# Designing a nanobody against a Thermomicrobium phosphotransferase

The target was phosphoenolpyruvate–glycerone phosphotransferase from Thermomicrobium sp., possibly just one domain of it. Binding outcomes here rest on the scoring of predicted interfaces, so neither structures nor outcomes were measured.

Target sequence: MVGLVIVSHSAKIAEGTREFALEMVKGVVPIYAVGGVEGDRLGTDVTKILEALQAALAEADDVLVLGDLGSSLLGARTAIELLDERARQRVRISQAALVEGAVIAAIEASVGKSRDEVEAAARQAVSVVKSAL

Starting nanobody (VHH), numbered sequentially rather than by an antibody scheme: QVQLQESGGGLVQAGGSLRLSCAASGNLSNVFMRGWYRQAPGKERELVAGILDDGSTFYADSVKGRFTISRDNAKNTVYLQMNSLKPEDTAVYYCAVVLMLDPFGDEYETYWGQGTQVTVSS

The two are predicted to dock like this:
Amino acid sequence: MVGLVIVSHSAKIAEGTREFALEMVKGVVPIYAVGGVEGDRLGTDVTKILEALQAALAEADDVLVLGDLGSSLLGARTAIELLDERARQRVRISQAALVEGAVIAAIEASVGKSRDEVEAAARQAVSVVKSAL
Amino acid sequence: QVQLQESGGGLVQAGGSLRLSCAASGNLSNVFMRGWYRQAPGKERELVAGILDDGSTFYADSVKGRFTISRDNAKNTVYLQMNSLKPEDTAVYYCAVVLMLDPFGDEYETYWGQGTQVTVSS
């Protein structure tokens, strides 16, 4: 089972993305959202990302991380470095677009795809889901 | 470019304390993080503690409650206060700076100090 951790500078963006992805799946997919810093301010909180990673790793075999901008992904990379060796190998950061990627990743994870397959689908999500425009 | 100079390492008995310092010089615009890593013989370098540009801090589980990272922005210096030291803390300690090379942090570079030895005897 692939779990998802959604990281954004904004707690609202991260949670909204999580809710959207969960609405699109019928099975249980572990999806955690993390964003912002104390006081509902924008920013990156490495400790909160680490906690989300640990929660997702407790429920899934592998974890895929999606983020909005590069510094949120730097925060995720930093949090991954704080994990032990076995846990680090179970986490991958994707360069997929945040919203489209999370939705497609959740759908692929819900049907039992591997982390490589889930991540590949997430990276293609924008061109696939917007091809009819 | 950034240059980093660690100091404050040495030999200490278990239960003792040390304070590491890392002075930085060069262009420190657009810093994501300053931090401390350590590498024990035969092991991979591991992140010990960090401080983000906004001042928030984080720690590896193995050092929480014993180590404190802090900074003095006027001196471009980051400190690691290490208390209740254990033989397992014996390692070369490296300071690091992660700079974002673009406004979003999609490109970044990590600069390393030369390392300072910390040895904790039982």
């Amino acid at each position: 089972m692939v779990g998802l951790v959604i990281v954004s500078h904004s707690a609202k963006i991260a949670e909204g993305t999580r809710e959207f992805a969960l609405e699109m799946v019928k099975g249980v997919v572990p999806i955690y959202a993390v964003g912002g810093v104390e006081g509902d301010r924008l920013g990156t909180d490495v400790t909160k990302i680490l906690e989300a990673l640990q929660a997702a790793l407790a429920e899934a075999d592998d974890v895929l991380v999606l983020g909005d901008l590069g510094s949120s992904l730097l925060g995720a990379r930093t949090a991954i470095e704080l994990l032990d060796e076995r846990a680090r190998q179970r986490v991958r950061i994707s360069q997929a677009a945040l919203v489209e990627g999370a939705v497609i990743a959740a759908i692929e994870a819900s049907v039992g795809k591997s982390r490589d397959e889930v991540e590949a689908a997430a990276r293609q999500a924008v061109s696939v889901v917007k091809s009819a425009l | 470019q950034v240059q980093l100079q660690e100091s404050g390492g040495g030999l200490v008995q278990a239960g003792g304390s040390l304070r590491l310092s890392c002075a930085a010089s060069g262009n420190l615009s657009n810093v994501f993080m300053r931090g401390w890593y350590r590498q024990a013989p035969g092991k991979e370098r591991e992140l010990v503690a960090g401080i983000l540009d906004d001042g928030s801090t984080f720690y590896a589980d193995s050092v929480k409650g014993r180590f404190t990272i802090s900074r003095d922005n006027a001196k471009n210096t980051v400190y690691l206060q290490m208390n209740s030291l254990k033989p397992e803390d014996t390692a070369v300690y490296y300071c690091a700076v992660v700079l974002m090379l673009d406004p979003f942090g999609d490109e970044y570079e990590t600069y390393w100090g030369q390392g300072t030895q910390v040895t904790v005897s039982s």

The target's site comprised helical residues (V46, T47, L50, Q54, G70, S71, L74, G75, R77, T78, E81, L82, E85, R88) and loop residues (V37, E38, R41, T44, D45, L69). The starting nanobody engaged it with all three CDRs and with framework residues Y37, E44 and L47.

Every mutation was in the nanobody. Each mutant was made from, and compared with, the parent sequence, meaning the best design up to that point.

## 1. Position 106

Changing D to N at position 106, in CDR3, left predicted binding unchanged. Both side chains hydrogen-bonded to the backbone of target G70, suggesting that this contact did not need a charge. The parent sequence was kept.

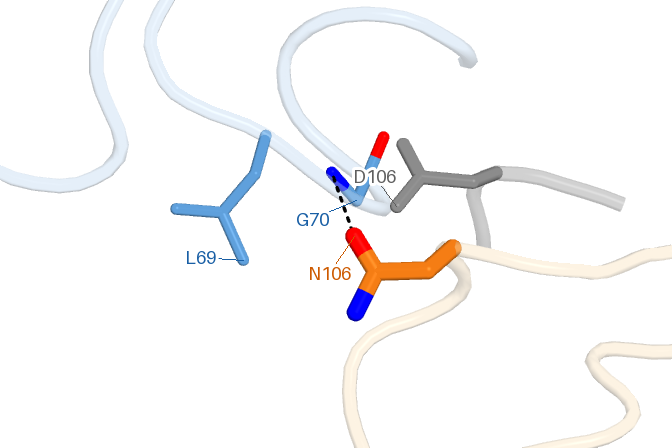
D to N at position 106 beside target L69 and G70, with the old side chain gray, the new one orange and target residues blue. Dashes in these pictures mark polar contacts in a single prediction; the text goes by what most predictions agree on, which may be fewer bonds.

## 2. Positions 32, 57, 104 and 105

This mutant combined F to T at position 32 (CDR1), T to Y at 57 (CDR2), and F to M at 104 and G to Y at 105 (CDR3), for a large predicted loss. It could not be placed reliably on the target and was dropped.

In the parent sequence, F32 lay against target S71, L74 and G75, and F104 against L69, while T57 and G105 only grazed the surface. Removing two contacting rings and adding two elsewhere may have spoiled the fit, but no single mutation could be blamed.

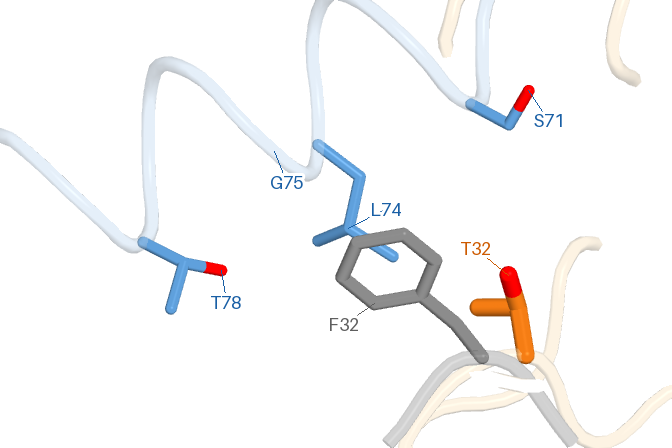
F to T at position 32, with target S71, L74, G75 and T78.

## 3. Position 56

The predicted effect of S to R at position 56, in CDR2, was neutral. Serine had only brushed target T44. Arginine reached V37 and D45, formed a salt bridge with D45 and hydrogen-bonded to the T44 backbone. Nanobody D61 also gained a hydrogen bond to target Q54. These added contacts did not explain the flat result, and the mutation was not kept.

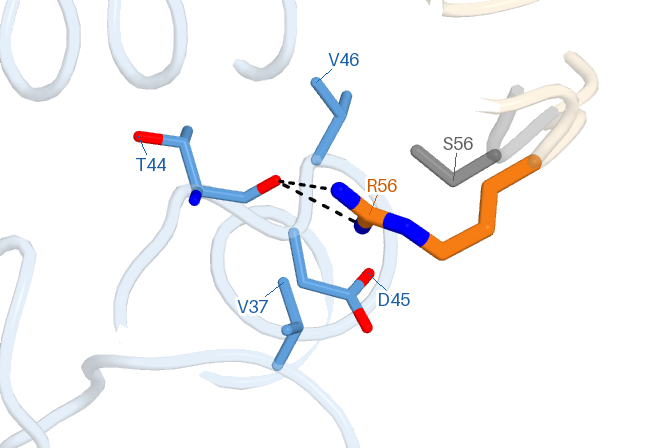
S to R at position 56, with target V37, T44, D45 and V46.

## 4. Positions 32, 52, 53 and 104

With F to H at position 32, L to E at 52, D to I at 53 (both CDR2) and F to L at 104, predicted binding was about the same.

H32 kept contact with target L74 and traded the S71 and G75 contacts for a hydrogen bond to T78. E52 rested on target V46 as leucine had, but brought a negative charge near D45. Position 53 made no lasting contact in either form, and L104 still met target L69 and bonded to S71 through its backbone. Gains and costs may have cancelled, and the parent sequence stayed.

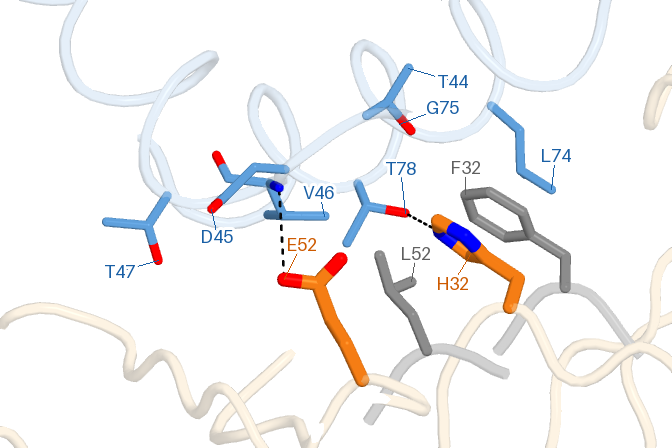
F to H at position 32 and L to E at 52, with target T44, D45, V46, T47, L74, G75 and T78.

## 5. Position 52

Predicted binding was sharply reduced by L to F at position 52. The ring touched target V46 as leucine had, but nanobody F58 lost its own contact with V46. A bulky, rigid side chain at 52 probably crowded this shared spot. The mutant was discarded.

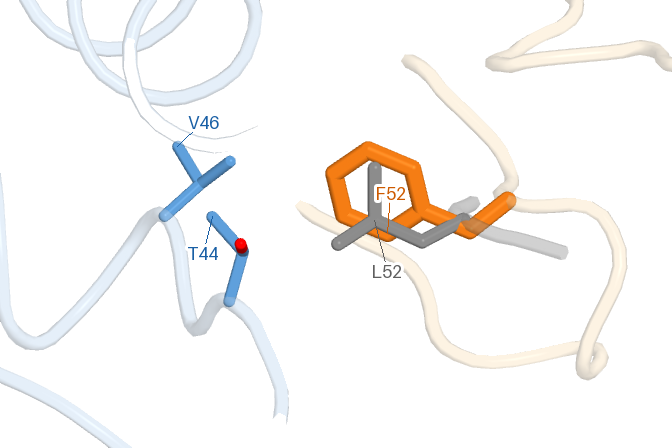
L to F at position 52, with target T44 and V46.

## 6. Position 104

The mutant with F to Y at position 104 was level with the parent sequence by the score. Tyrosine gave up the contact with target L69 and the backbone hydrogen bond to G70, keeping only the backbone bond to S71. The lost contacts apparently mattered little. F104 was retained.

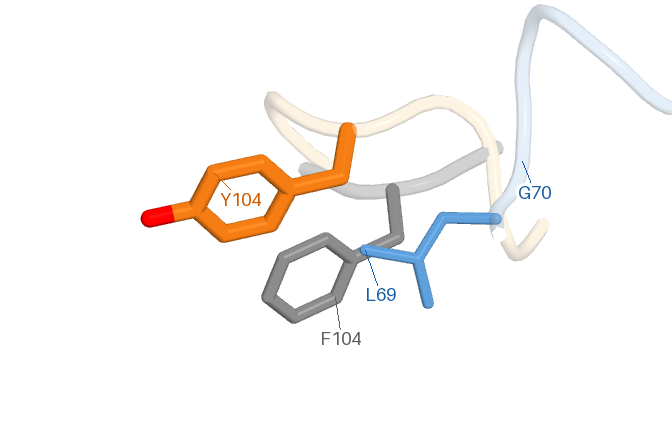
F to Y at position 104, with target L69 and G70.

## 7. Positions 32, 58, 59 and 108

A large predicted loss followed F to P at position 32, F to L at 58, Y to K at 59 (both CDR2) and Y to R at 108 (CDR3). No dependable model of the complex emerged, and none of these was kept.

F58 had covered target V46, T78 and L82, Y59 had skimmed L82, and Y108 had lain against L74 and R77, hydrogen-bonding to the latter. Stripping out these rings along with F32, and putting a positive charge near R77, were plausible but unseparated causes.

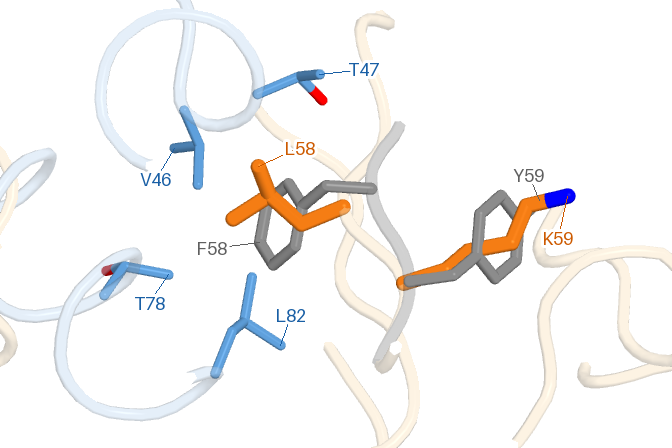
F to L at position 58 and Y to K at 59, laid onto the parent sequence's pose, with target V46, T47, T78 and L82.

## 8. Position 32

On its own, F to P at position 32 had a strongly negative predicted effect. Proline reached only target L74, losing S71 and G75. In CDR3, M100 came away from target L74, and F104 lost both L69 and its backbone bond to S71. New contacts from nanobody M33 and V98 did not compensate.

The larger ring may have helped seat CDR3, or proline may have distorted CDR1. Either way, this mutation could have accounted for mutant 7's loss, and it was not adopted.

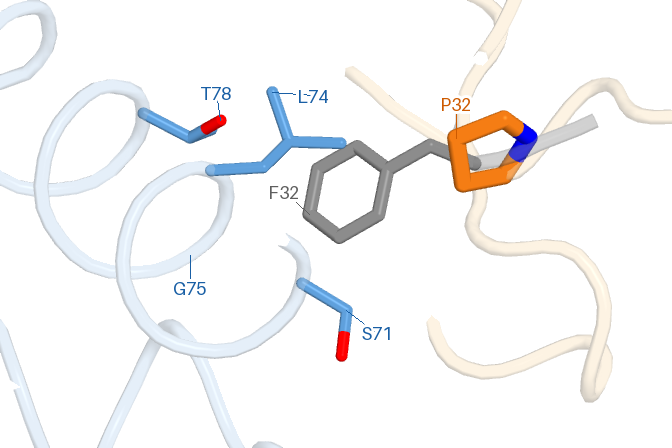
F to P at position 32, with target S71, L74, G75 and T78.

## 9. Positions 32, 33, 56 and 57

F to L at position 32 and M to V at 33 in CDR1, with S to Y at 56 and T to I at 57 in CDR2, made a mutant far inferior by the score. Its placement on the target was uncertain.

M33, S56 and T57 had made only glancing contact with target T78, T44 and T47, respectively. Losing the more extensively engaged F32 ring was a reasonable suspect, though unproven. The parent sequence stood.

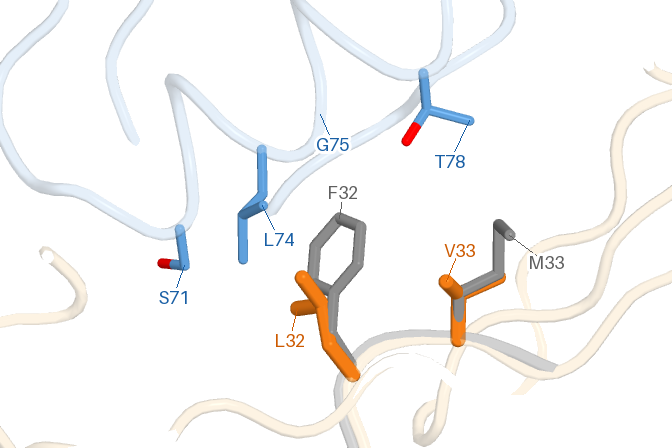
F to L at position 32 and M to V at 33, laid onto the parent sequence's pose, with target S71, L74, G75 and T78.

## 10. Position 104

F to H at position 104 brought neither a predicted gain nor a loss. Like tyrosine, histidine let go of target L69 and G70 but held the backbone bond to S71, so a smaller, more polar ring seemed acceptable. It was not carried forward.

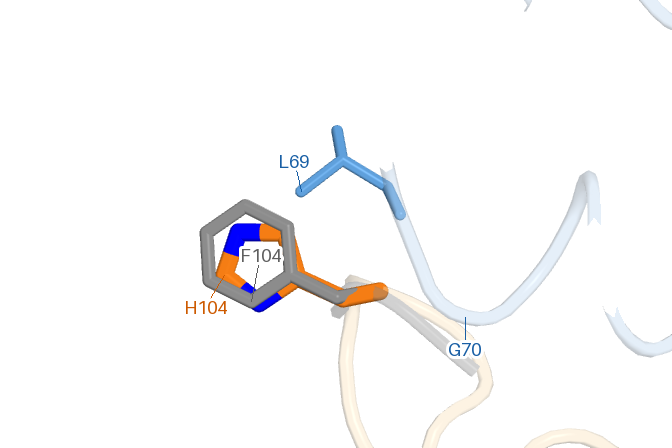
F to H at position 104, with target L69 and G70.

## 11. Position 104

Predicted binding was unchanged by F to Q at position 104. Again only the backbone bond to target S71 remained. Since glutamine has no ring, the main chain here probably mattered more than the side chain. The parent sequence kept F104.

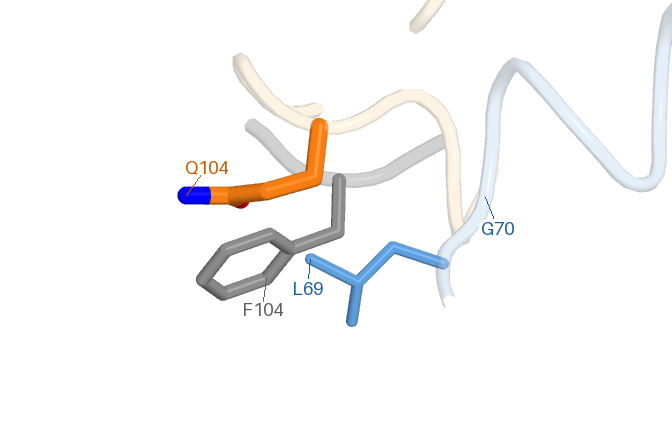
F to Q at position 104, with target L69 and G70.

## 12. Positions 56, 58, 59 and 104

Combining S to A at position 56, F to W at 58, Y to D at 59 and F to W at 104 greatly reduced predicted binding. The model settled on no trustworthy arrangement, and the mutant was set aside.

S56 and Y59 had been marginal to the interface. Tryptophan may have been too large for the place F58 filled against target V46, T78 and L82, or for that of F104 beside L69, but neither was tested alone.

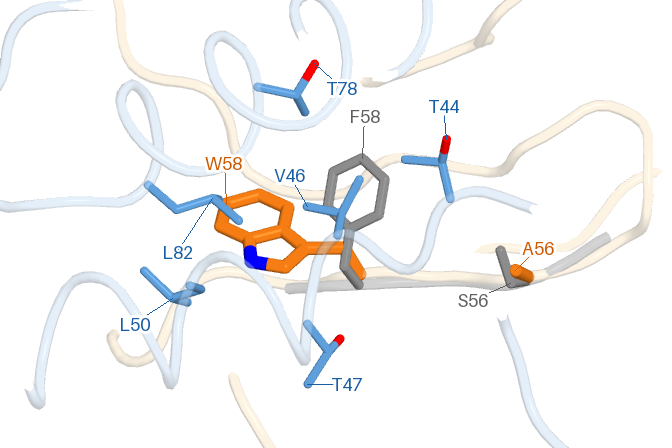
F to W at position 58 and S to A at 56, laid onto the parent sequence's pose, with target T44, V46, T47, L50, T78 and L82.

## 13. Positions 32, 52, 56 and 108

Together, F to H at position 32, L to E at 52, S to R at 56 and Y to D at 108 gave a predicted gain. This mutant became the parent sequence.

H32 touched target L74 and hydrogen-bonded to T78. E52 kept the V46 contact and added a bond to its backbone, though it sat near the like-charged D45. R56 again reached target V37 and the T44 backbone and paired with D45. D108 stayed against target L74 and replaced tyrosine's hydrogen bond to R77 with a salt bridge. Nanobody D106 lost its bond to target G70.

The first three mutations had appeared in neutral mutants, which made D108 a tempting explanation. It was never isolated, however, and the benefit may have needed the combination.

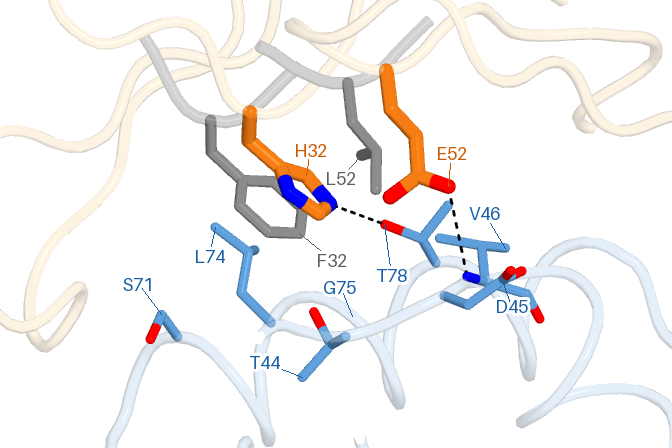
F to H at position 32 and L to E at 52, with target T44, D45, V46, S71, L74, G75 and T78.

## 14. Position 32

The predicted effect of H to V at position 32 was negative. Valine could not hydrogen-bond to target T78 and hardly reached L74. Nanobody F104 lost its backbone bond to S71 and D108 its contact with L74, despite new contacts from M33 and M100. As with proline, a short side chain here seemed to unsettle CDR3. H32 stayed.

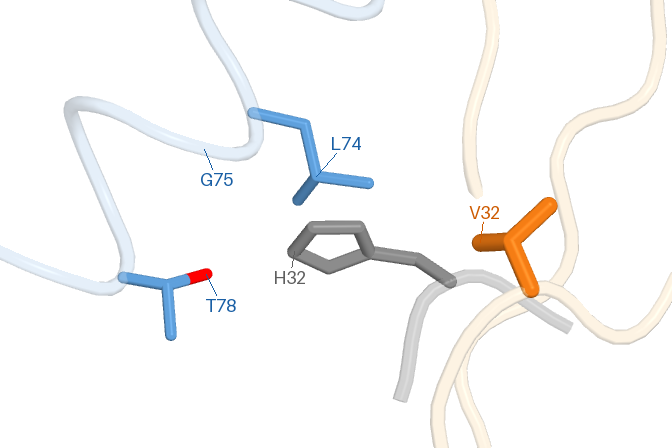
H to V at position 32, with target L74, G75 and T78.

## 15. Position 58

F to Y at position 58 made no appreciable difference to predicted binding. Tyrosine covered the same target residues, V46, T78 and L82, so the hydroxyl appeared to be tolerated. Nanobody E52 lost its V46 contacts but also its closeness to D45, while framework E44 gained contact with target E85 and a salt bridge to R88. F58 was retained.

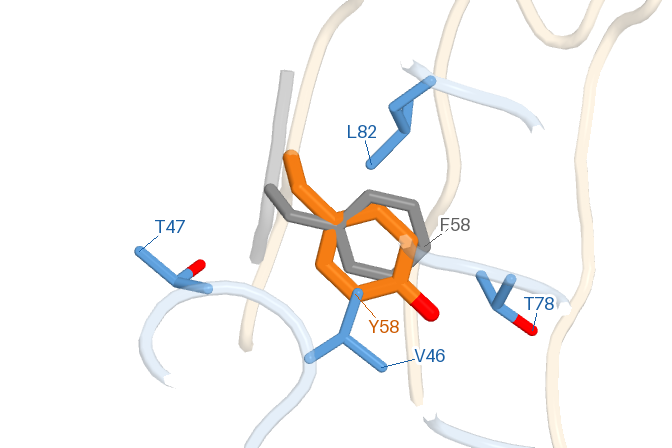
F to Y at position 58, with target V46, T47, T78 and L82.

## 16. Position 52

Predicted binding was improved by E to Q at position 52. Glutamine kept the contact and backbone hydrogen bond with target V46, added a bond to the T44 backbone, and removed the negative charge beside D45. Nanobody R56 gave up its T44 bond but gained a salt bridge with target E38, and the backbone of T57 bonded to target T47.

A neutral amide of similar size probably suited this acidic loop because it could donate hydrogen bonds without being repelled. The mutant became the parent sequence.

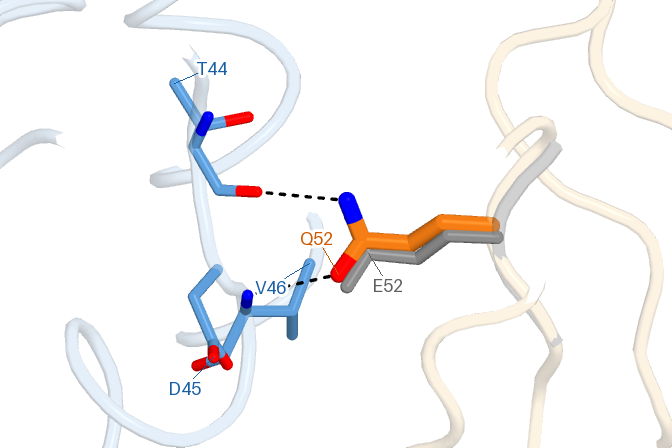
E to Q at position 52, with target T44, D45 and V46.

## 17. Positions 32, 58, 104 and 105

The mutant carrying H to F at position 32, F to Y at 58, F to Y at 104 and G to S at 105 was inferior by the score and was not kept.

F32 regained target S71 and G75 but lacked the hydrogen bonds H32 had made in this parent sequence, to T78 and the L74 backbone. Y58 preserved its position's contacts. Y104 lost target L69, both 104 and 105 lost their backbone bonds to S71, and nanobody R56 lost its salt bridge to E38. Each tyrosine had been neutral alone in earlier backgrounds, which pointed tentatively to position 32 or 105.

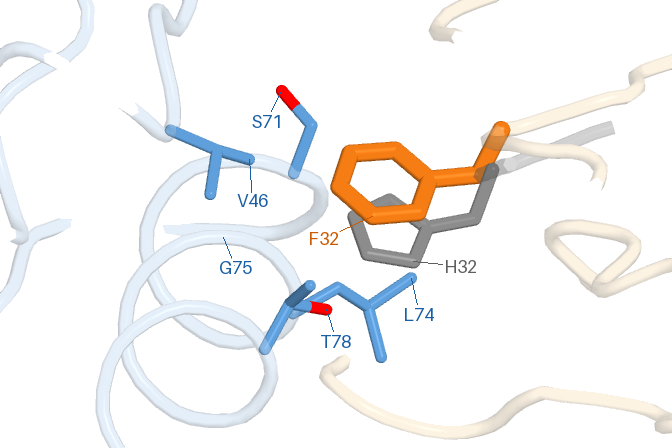
H to F at position 32, with target V46, S71, L74, G75 and T78.

## 18. Positions 58, 103, 104 and 106

F to D at position 58, along with P to N at 103, F to E at 104 and D to I at 106 in CDR3, produced a large predicted loss.

D58 hydrogen-bonded to target T47 and still touched L82, but left V46 and T78. N103 lost proline's faint contact with S71, E104 kept only the backbone bond to S71, and I106 scarcely met G70, which D106 had lain against. Nanobody H32, Q52 and R56 each lost a contact too. A small charged residue on the largely nonpolar patch under position 58 was a likely contributor, though not isolated. The parent sequence was kept.

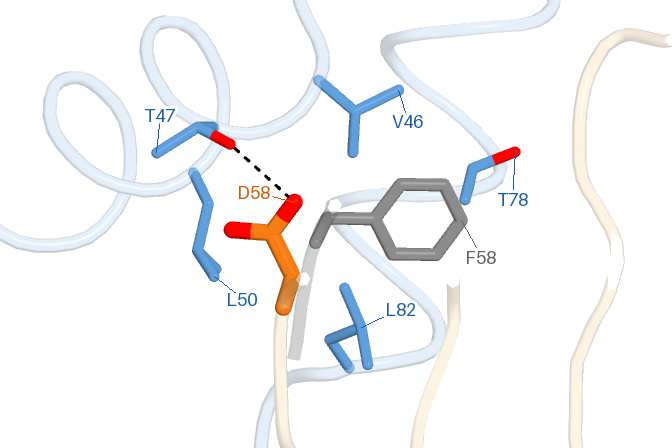
F to D at position 58, with target V46, T47, L50, T78 and L82.

## What the predictions favored

The best design was mutant 16, far superior to the start by the score and with a confidently predicted interface. It differed from the start at H32, Q52, R56 and D108.

Its sequence: QVQLQESGGGLVQAGGSLRLSCAASGNLSNVHMRGWYRQAPGKERELVAGIQDDGRTFYADSVKGRFTISRDNAKNTVYLQMNSLKPEDTAVYYCAVVLMLDPFGDEDETYWGQGTQVTVSS

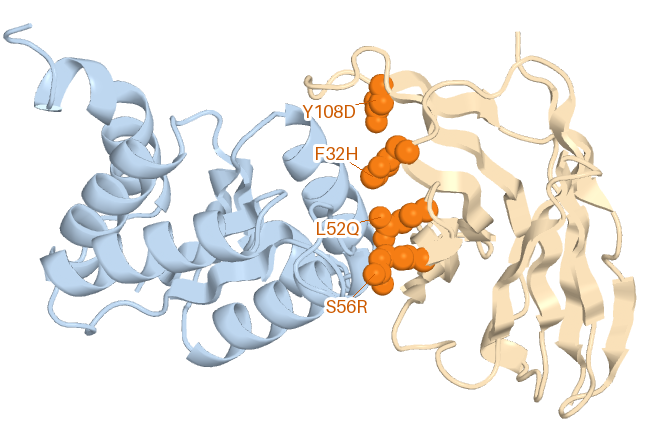
The final complex, with the target pale blue, the nanobody pale orange and side chains that differ from the start as orange spheres.

Along the target helix bearing L74 and T78, the predictions favored a flat ring at nanobody position 32, with histidine adding hydrogen bonds. They also favored keeping F or Y at 58, over target V46, T78 and L82. Near the acidic loop, neutral Q52 was preferred to E52. R56 paired with target E38 and D45, and D108 with R77, although both entered only as part of a combination.

CDR3 held target G70 and S71 largely through its backbone, and position 104 accepted Y, H or Q as readily as F. Framework Y37, E44 and L47, facing target E81, R88 and L82, and M100, on L74, remained in the interface but were never varied.

The predictions argued against proline or valine at 32, and against phenylalanine or a negative charge at 52. Less certainly, since these came only in combinations, they discouraged L, W or D at 58 and replacing G105.